Mutating a minibinder against a Streptomyces anti-sigma factor antagonist

The target is an anti-sigma factor antagonist from an unclassified Streptomyces.

Target sequence: MTSRPSAPKRLTTASRLIGQVTVLALTGAIDHDSVGHFAQGLAAIQGPAPKRIVVDFTQVTFMDSTGINVLVSTYRALQGSDGWIRVAGAAEGVLRVIQIVGVDTVIPCYSALEQALEA

Starting binder sequence: SDEAVKEILEALREAKEKGESLEELYDRLMEIVEKYFPKEGKGRIPLSESDRELLKSIAIRDLNYLLNHDAKPEDIEQIAEFLKFFVQLRV

Here is the predicted structure of the unmutated complex.
């Protein structure tokens, strides 16, 4: 039995803990083919509540509706706790989509990671 | 609703069989969504022409994906939810 090498990923994720906040950094495009990696990155965030998550969009080049749905699902999963999810560094086009669909009313968006961490 | 999901699924199947353009399919899906989720008054923010084109381009990319893959019920629900935002935010 041999495993095949993974296909090149269109989206990569890396997480790190800064104080009590987990920063999930995304690199690449979020679409139907890659959104599973985004969801996996969020699901891999472990530890007792409350979960405090900043999703770093600085290196995200594109996001379609699948990424929006992952953000909303994560927000809903954190309701009832003192946890939260925030977005940092989304480029103009991606941020505009978040704003148009109204997700920014429940998931605060900040222009820089530092702002999302200090809020 | 279940009914909107069924109509959207049927529209996708018909588009695949007939070779309907993505723009024609998009227009049909918008009509279905408006039928089940009519505008709820004034939109939260004004939408420019470029905003509408951006949302349409995203929707068309989603539809192209669904036509070229076996769409699952959850995929249909995702596109319906996205289009619902677009319909409900129009001014």

All structures and effects described here come from computation, and none from experiment.

Q: The starting design is the first incumbent, meaning the best design so far. Its D62, in helix 3, touches target H32 and hydrogen bonds to target S65, close to the like charge of target D64. Does D62H cost any predicted binding?

A: Yes, predicted binding weakens, and the incumbent stays. No reliable pose emerges, so the new contacts are unknown. An acidic group may suit target H32 and S65 better than histidine does.

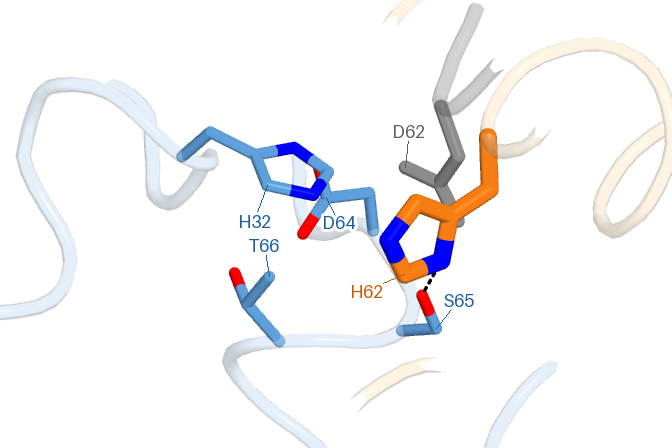
D62H, with the old side chain in gray, the new one in orange, and target H32, D64, S65 and T66 in blue. In every panel, a dashed line is a polar contact in that particular model; the text goes by what most predictions agree on, which may be fewer bonds.

Q: Binder P46 lies in a loop and has no consistent target contact. Classify the predicted effect of P46I on binding as increased, decreased or unchanged.

A: Decreased, and the mutation is dropped. The binder cannot be placed with confidence. Contacts do not explain this, though proline's restricted backbone may help shape the loop.

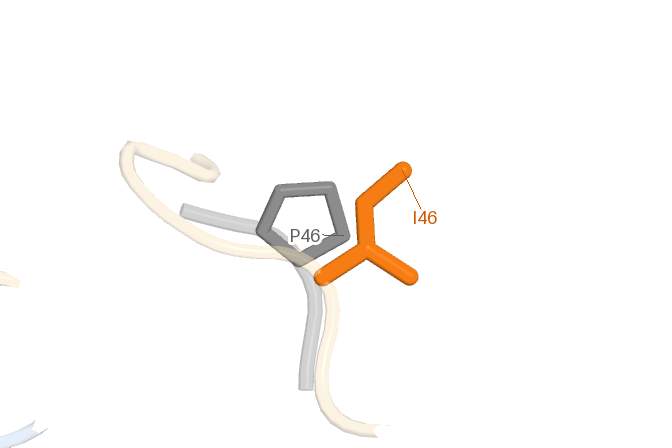
P46I, with no target residue near enough to be drawn.

Q: Binder D51, in helix 3, forms a salt bridge with target R96 and rests against target I100. Predict the direction in which D51A shifts affinity.

A: Downward; modelled affinity drops, and the pose is uncertain. Alanine cannot pair with arginine, so losing the salt bridge is a plausible cause.

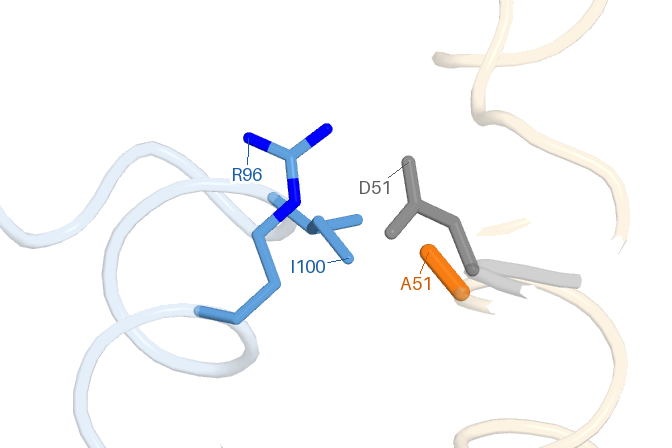
D51A laid onto the earlier design's pose, with target R96 and I100.

Q: D51V replaces the same aspartate, beside target R96 and I100, with a branched hydrophobic residue. Does it cost any predicted binding?

A: Yes, binding is expected to weaken, so D51 stays. Again there is no dependable pose. Whatever valine might offer target I100 apparently fails to make up for the charge pair.

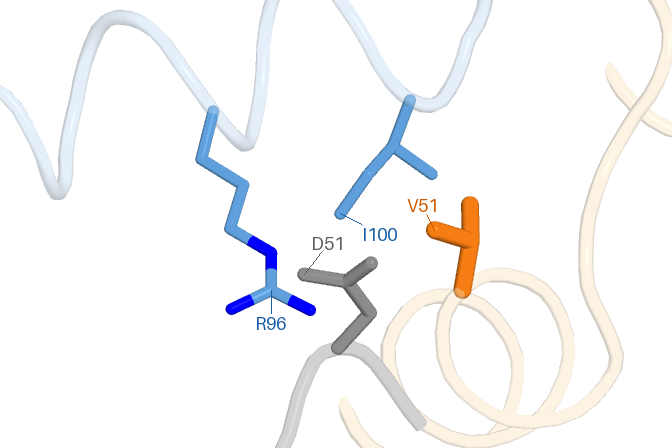
D51V beside target R96 and I100.

Q: Binder L54, in helix 3, lies against target R96 and V97. Classify the predicted effect of L54Q on binding.

A: Decreased, and L54 stays. The modelled complex is too uncertain to give contacts. A polar amide is probably a poor match for valine and the hydrocarbon stretch of arginine.

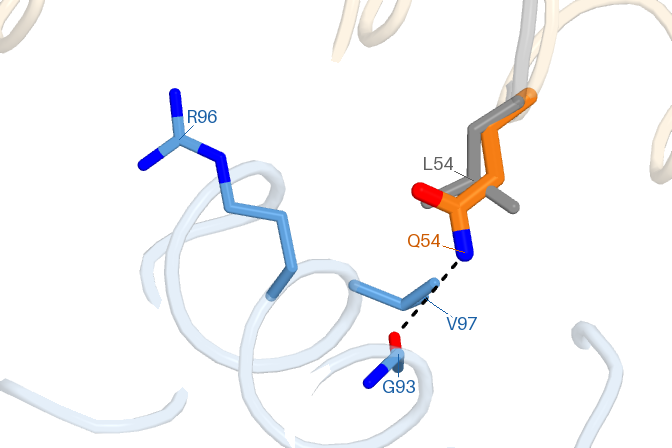
L54Q with target G93, R96 and V97.

Q: Binder Y65, in helix 3, leans on target H32. Predict the direction in which Y65S shifts affinity.

A: Downward; predicted affinity falls, and the starting design remains the incumbent. No trustworthy pose is found, but serine may simply be too short to reach the target loop carrying H32.

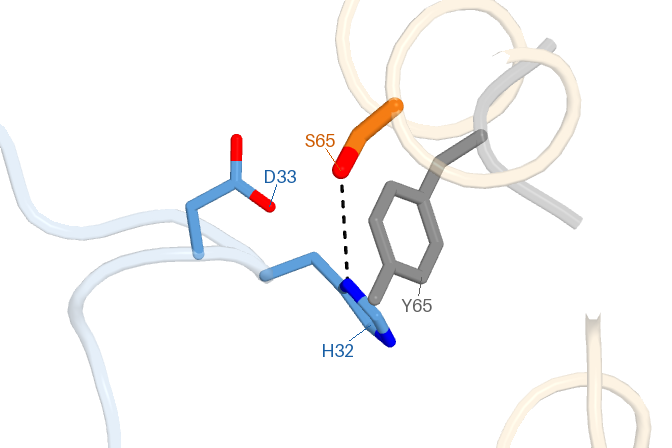
Y65S near target H32 and D33.

Q: D62E lengthens the binder's helix 3 acid, which touches target H32, hydrogen bonds to target S65 and sits near target D64. Does it cost any predicted binding?

A: No, predicted binding improves greatly, and this design becomes the incumbent. E62 hydrogen bonds to target H32 and S65, including the S65 backbone, and lies against H32 and D64, whose like charge is still close. Elsewhere, binder I58 gains contact with target F62, binder D75 with target H32, and binder Q78 with target S65, while binder R61 is no longer close to the positive target R10. The extra methylene probably lets the carboxylate reach hydrogen bond partners that aspartate cannot.

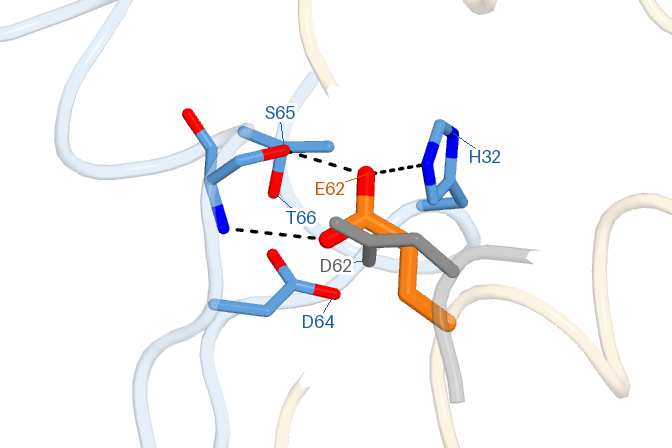
D62E among target H32, D64, S65 and T66.

Q: Binder I79, in helix 4, only grazes target S65. Classify the predicted effect on binding of adding I79L to the incumbent.

A: Increased, making D62E+I79L the incumbent. L79 also just brushes target S65. Binder Q78 loses contact with target T66, and binder R61 is back near target R10. These changes do not explain the gain; leucine's greater preference for helices is one possibility.

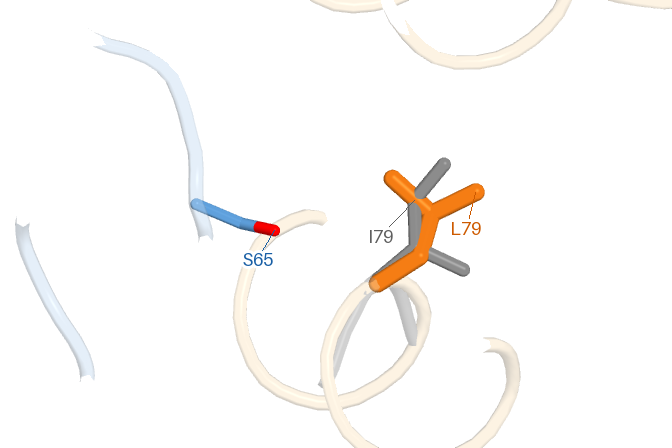
I79L next to target S65.

Q: Binder F82, in helix 4, sits against target S65, V97 and V101. Predict the direction in which F82L shifts affinity.

A: Downward; computed affinity drops sharply, and F82 stays. L82 touches target S65 but neither valine, and binder Q78 loses its contact with target S65. The aromatic ring seems to provide a reach into this hydrophobic patch that leucine lacks.

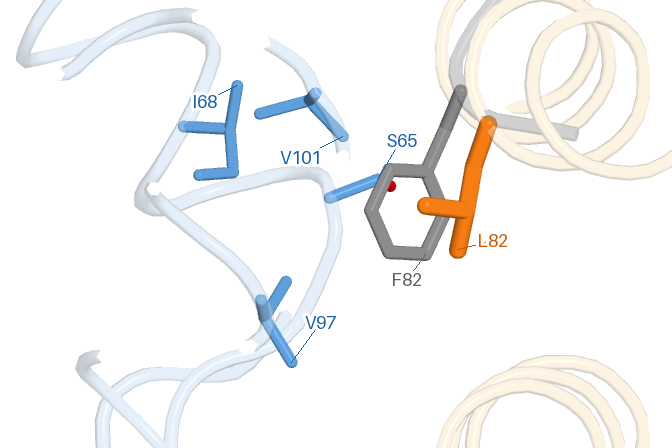
F82L with target S65, I68, V97 and V101.

Q: Binder Q78, in helix 4, touches target S65 and N69 and hydrogen bonds to the latter. Does Q78D cost any predicted binding?

A: Yes, predicted binding declines, and the mutation is discarded. D78 keeps the same partners and a hydrogen bond to target N69, so the contacts give no clear reason. A short, charged side chain may be costlier to shield from water here than a neutral amide.

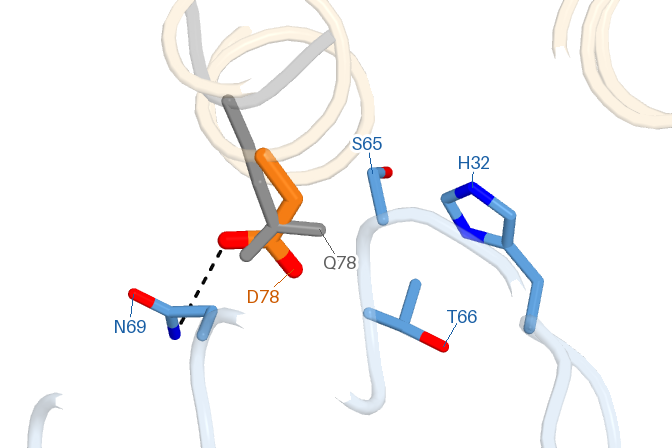
Q78D with target H32, S65, T66 and N69.

Q: Binder L55, in helix 3, rests on target I100. Classify the predicted effect of L55F on binding.

A: Essentially unchanged, so L55 stays. F55 only skims target I100 and V101, and binder L47 loses target I100. In return, binder I58 meets target V97, binder F86 meets target I100, and binder Y65 hydrogen bonds to target D33. The gains and losses appear to cancel.

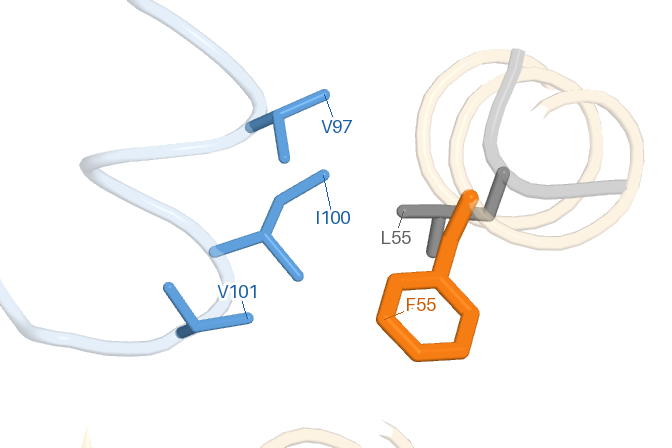
L55F near target V97, I100 and V101.

Q: In the incumbent, Y65 of helix 3 lies against target H32 and D33. Predict the direction in which Y65Q shifts affinity.

A: Neither direction; expected affinity is about the same, and Y65 stays. Q65 touches target D31 and hydrogen bonds to target D31, D33 and the H32 backbone. These polar contacts plausibly stand in for the ring's packing, using a reach that serine, tried in the starting design, does not have.

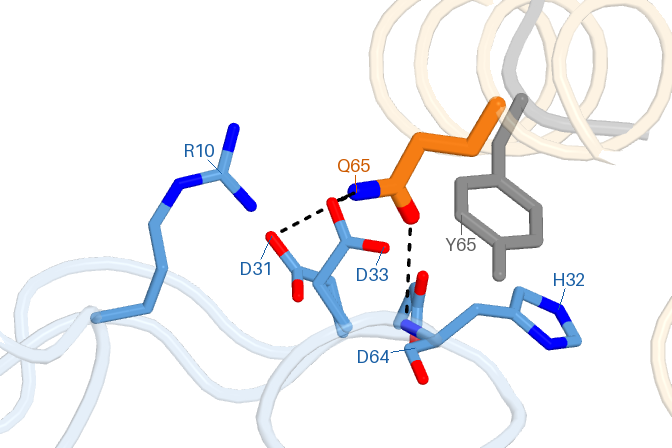
Y65Q with target R10, D31, H32, D33 and D64.

Q: D51E lengthens the binder's helix 3 aspartate that pairs with target R96 and touches target I100. Does it cost any predicted binding?

A: Yes, modelled binding weakens, and D51 stays. E51 keeps the salt bridge and lies against both target residues, so no missing contact accounts for the result. With alanine and valine also faring worse, the position seems to favor a short acid, perhaps because glutamate is harder to fit or hold still.

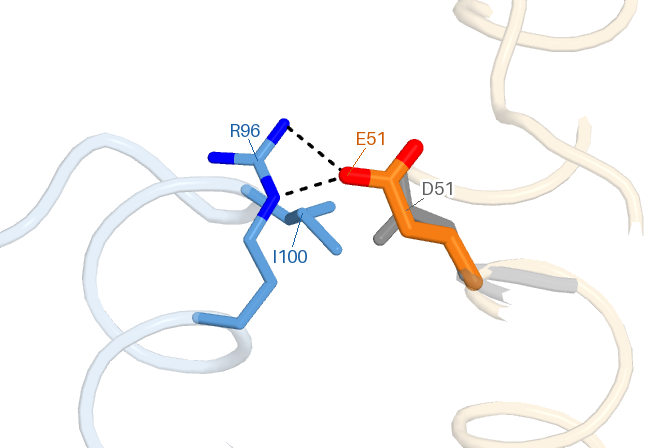
D51E beside target R96 and I100.

Q: Q78F puts an aromatic ring in place of the binder's helix 4 glutamine, which touches target S65 and hydrogen bonds to target N69. Classify its predicted effect on binding.

A: Greatly decreased, and Q78 stays. F78 still touches target N69, but the hydrogen bond and the contact with target S65 are gone. A bulky nonpolar ring probably leaves this polar surface without a suitable partner.

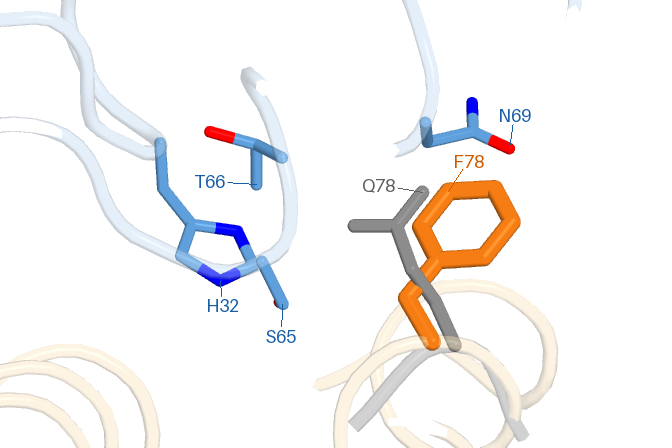
Q78F with target H32, S65, T66 and N69.

Q: Binder E62, in helix 3, hydrogen bonds to target H32 and S65 while lying against the negative target D64. Predict the direction in which E62L shifts affinity.

A: Downward; predicted affinity falls steeply, and E62 stays. The design has no convincing pose. Leucine removes the like charge but cannot form side-chain hydrogen bonds, which suggests that those bonds outweigh any repulsion.

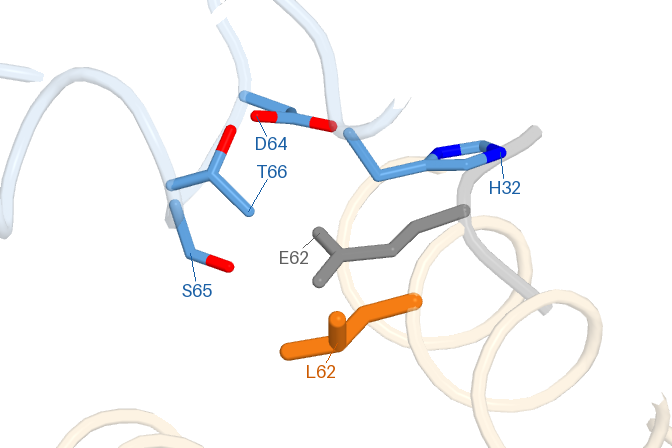
E62L among target H32, D64, S65 and T66.

Q: Binder L89, in a loop near the chain's end, touches target I100 and V101 in the starting design but has no lasting contact in the incumbent. Does L89F cost any predicted binding?

A: No cost; predicted binding holds, and without a gain L89 stays. F89 also finds no regular partner, which is probably why the swap matters little.

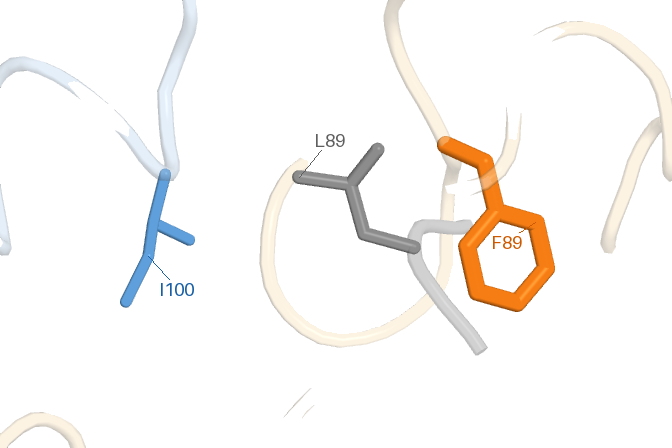
L89F with target I100.

Q: Binder L47, in the loop before helix 3, touches target I100. Classify the predicted effect of L47I on binding.

A: About unchanged, and L47 stays. I47 keeps the contact with target I100, and binder Q78 regains target T66. Either isomer seems able to supply the hydrophobic surface used here.

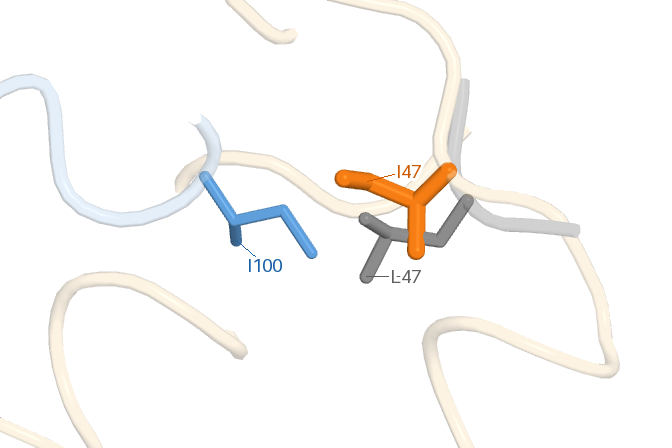
L47I beside target I100.

Q: Binder D75, in helix 4, lies against target H32. Predict the direction in which D75Q shifts affinity.

A: Neither direction; computed affinity is roughly level, and D75 stays. Q75 keeps the contact and adds a hydrogen bond to target H32. That bond may do little more than replace one with water.

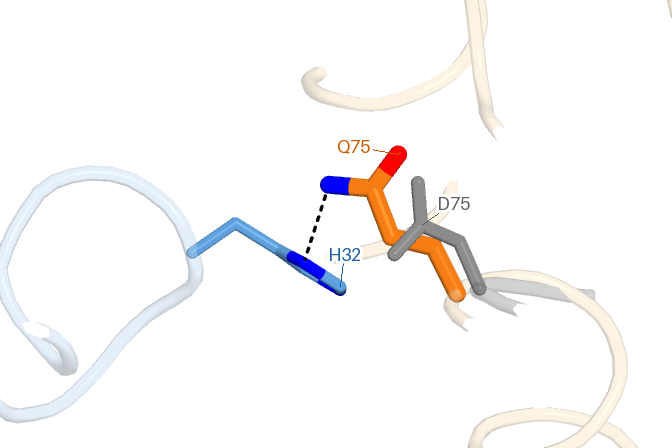
D75Q next to target H32.

The best design overall is D62E+I79L, which has a confidently modelled interface and is predicted to bind far better than the starting design.

Final binder sequence: SDEAVKEILEALREAKEKGESLEELYDRLMEIVEKYFPKEGKGRIPLSESDRELLKSIAIRELNYLLNHDAKPEDIEQLAEFLKFFVQLRV

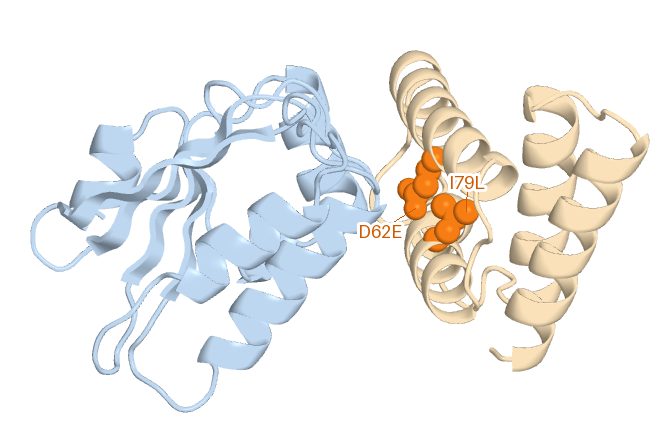
The whole final complex, with the target in pale blue, the binder in pale orange and the side chains changed by D62E+I79L as orange spheres.

The predictions favor a binder that uses helices 3 and 4 to meet both a polar and a hydrophobic patch on this target. On the polar side, binder position 62 does best with glutamate, long enough to hydrogen bond to target H32 and S65 despite the nearby D64. Binder position 78 favors a neutral amide facing target N69, and position 65 accepts tyrosine or glutamine to reach the loop around target H32.

On the hydrophobic side, the predictions favor phenylalanine at binder position 82 against target V97 and V101, and leucine at 54 against target G93, R96 and V97. Binder L47 and L55 cover target I100 and tolerate the hydrophobic replacements tried, while binder I58 and F85, never varied, touch target F62 and V101 respectively. Beside this patch, binder position 51 favors aspartate paired with target R96. Leucine at binder position 79 and proline at 46 are preferred to isoleucine despite little or no direct contact.

The binder changes that the predictions disfavor are histidine or leucine at 62, removing or lengthening the acid at 51, a polar amide at 54, a short serine at 65, aspartate or phenylalanine at 78, and trading the ring at 82 for leucine.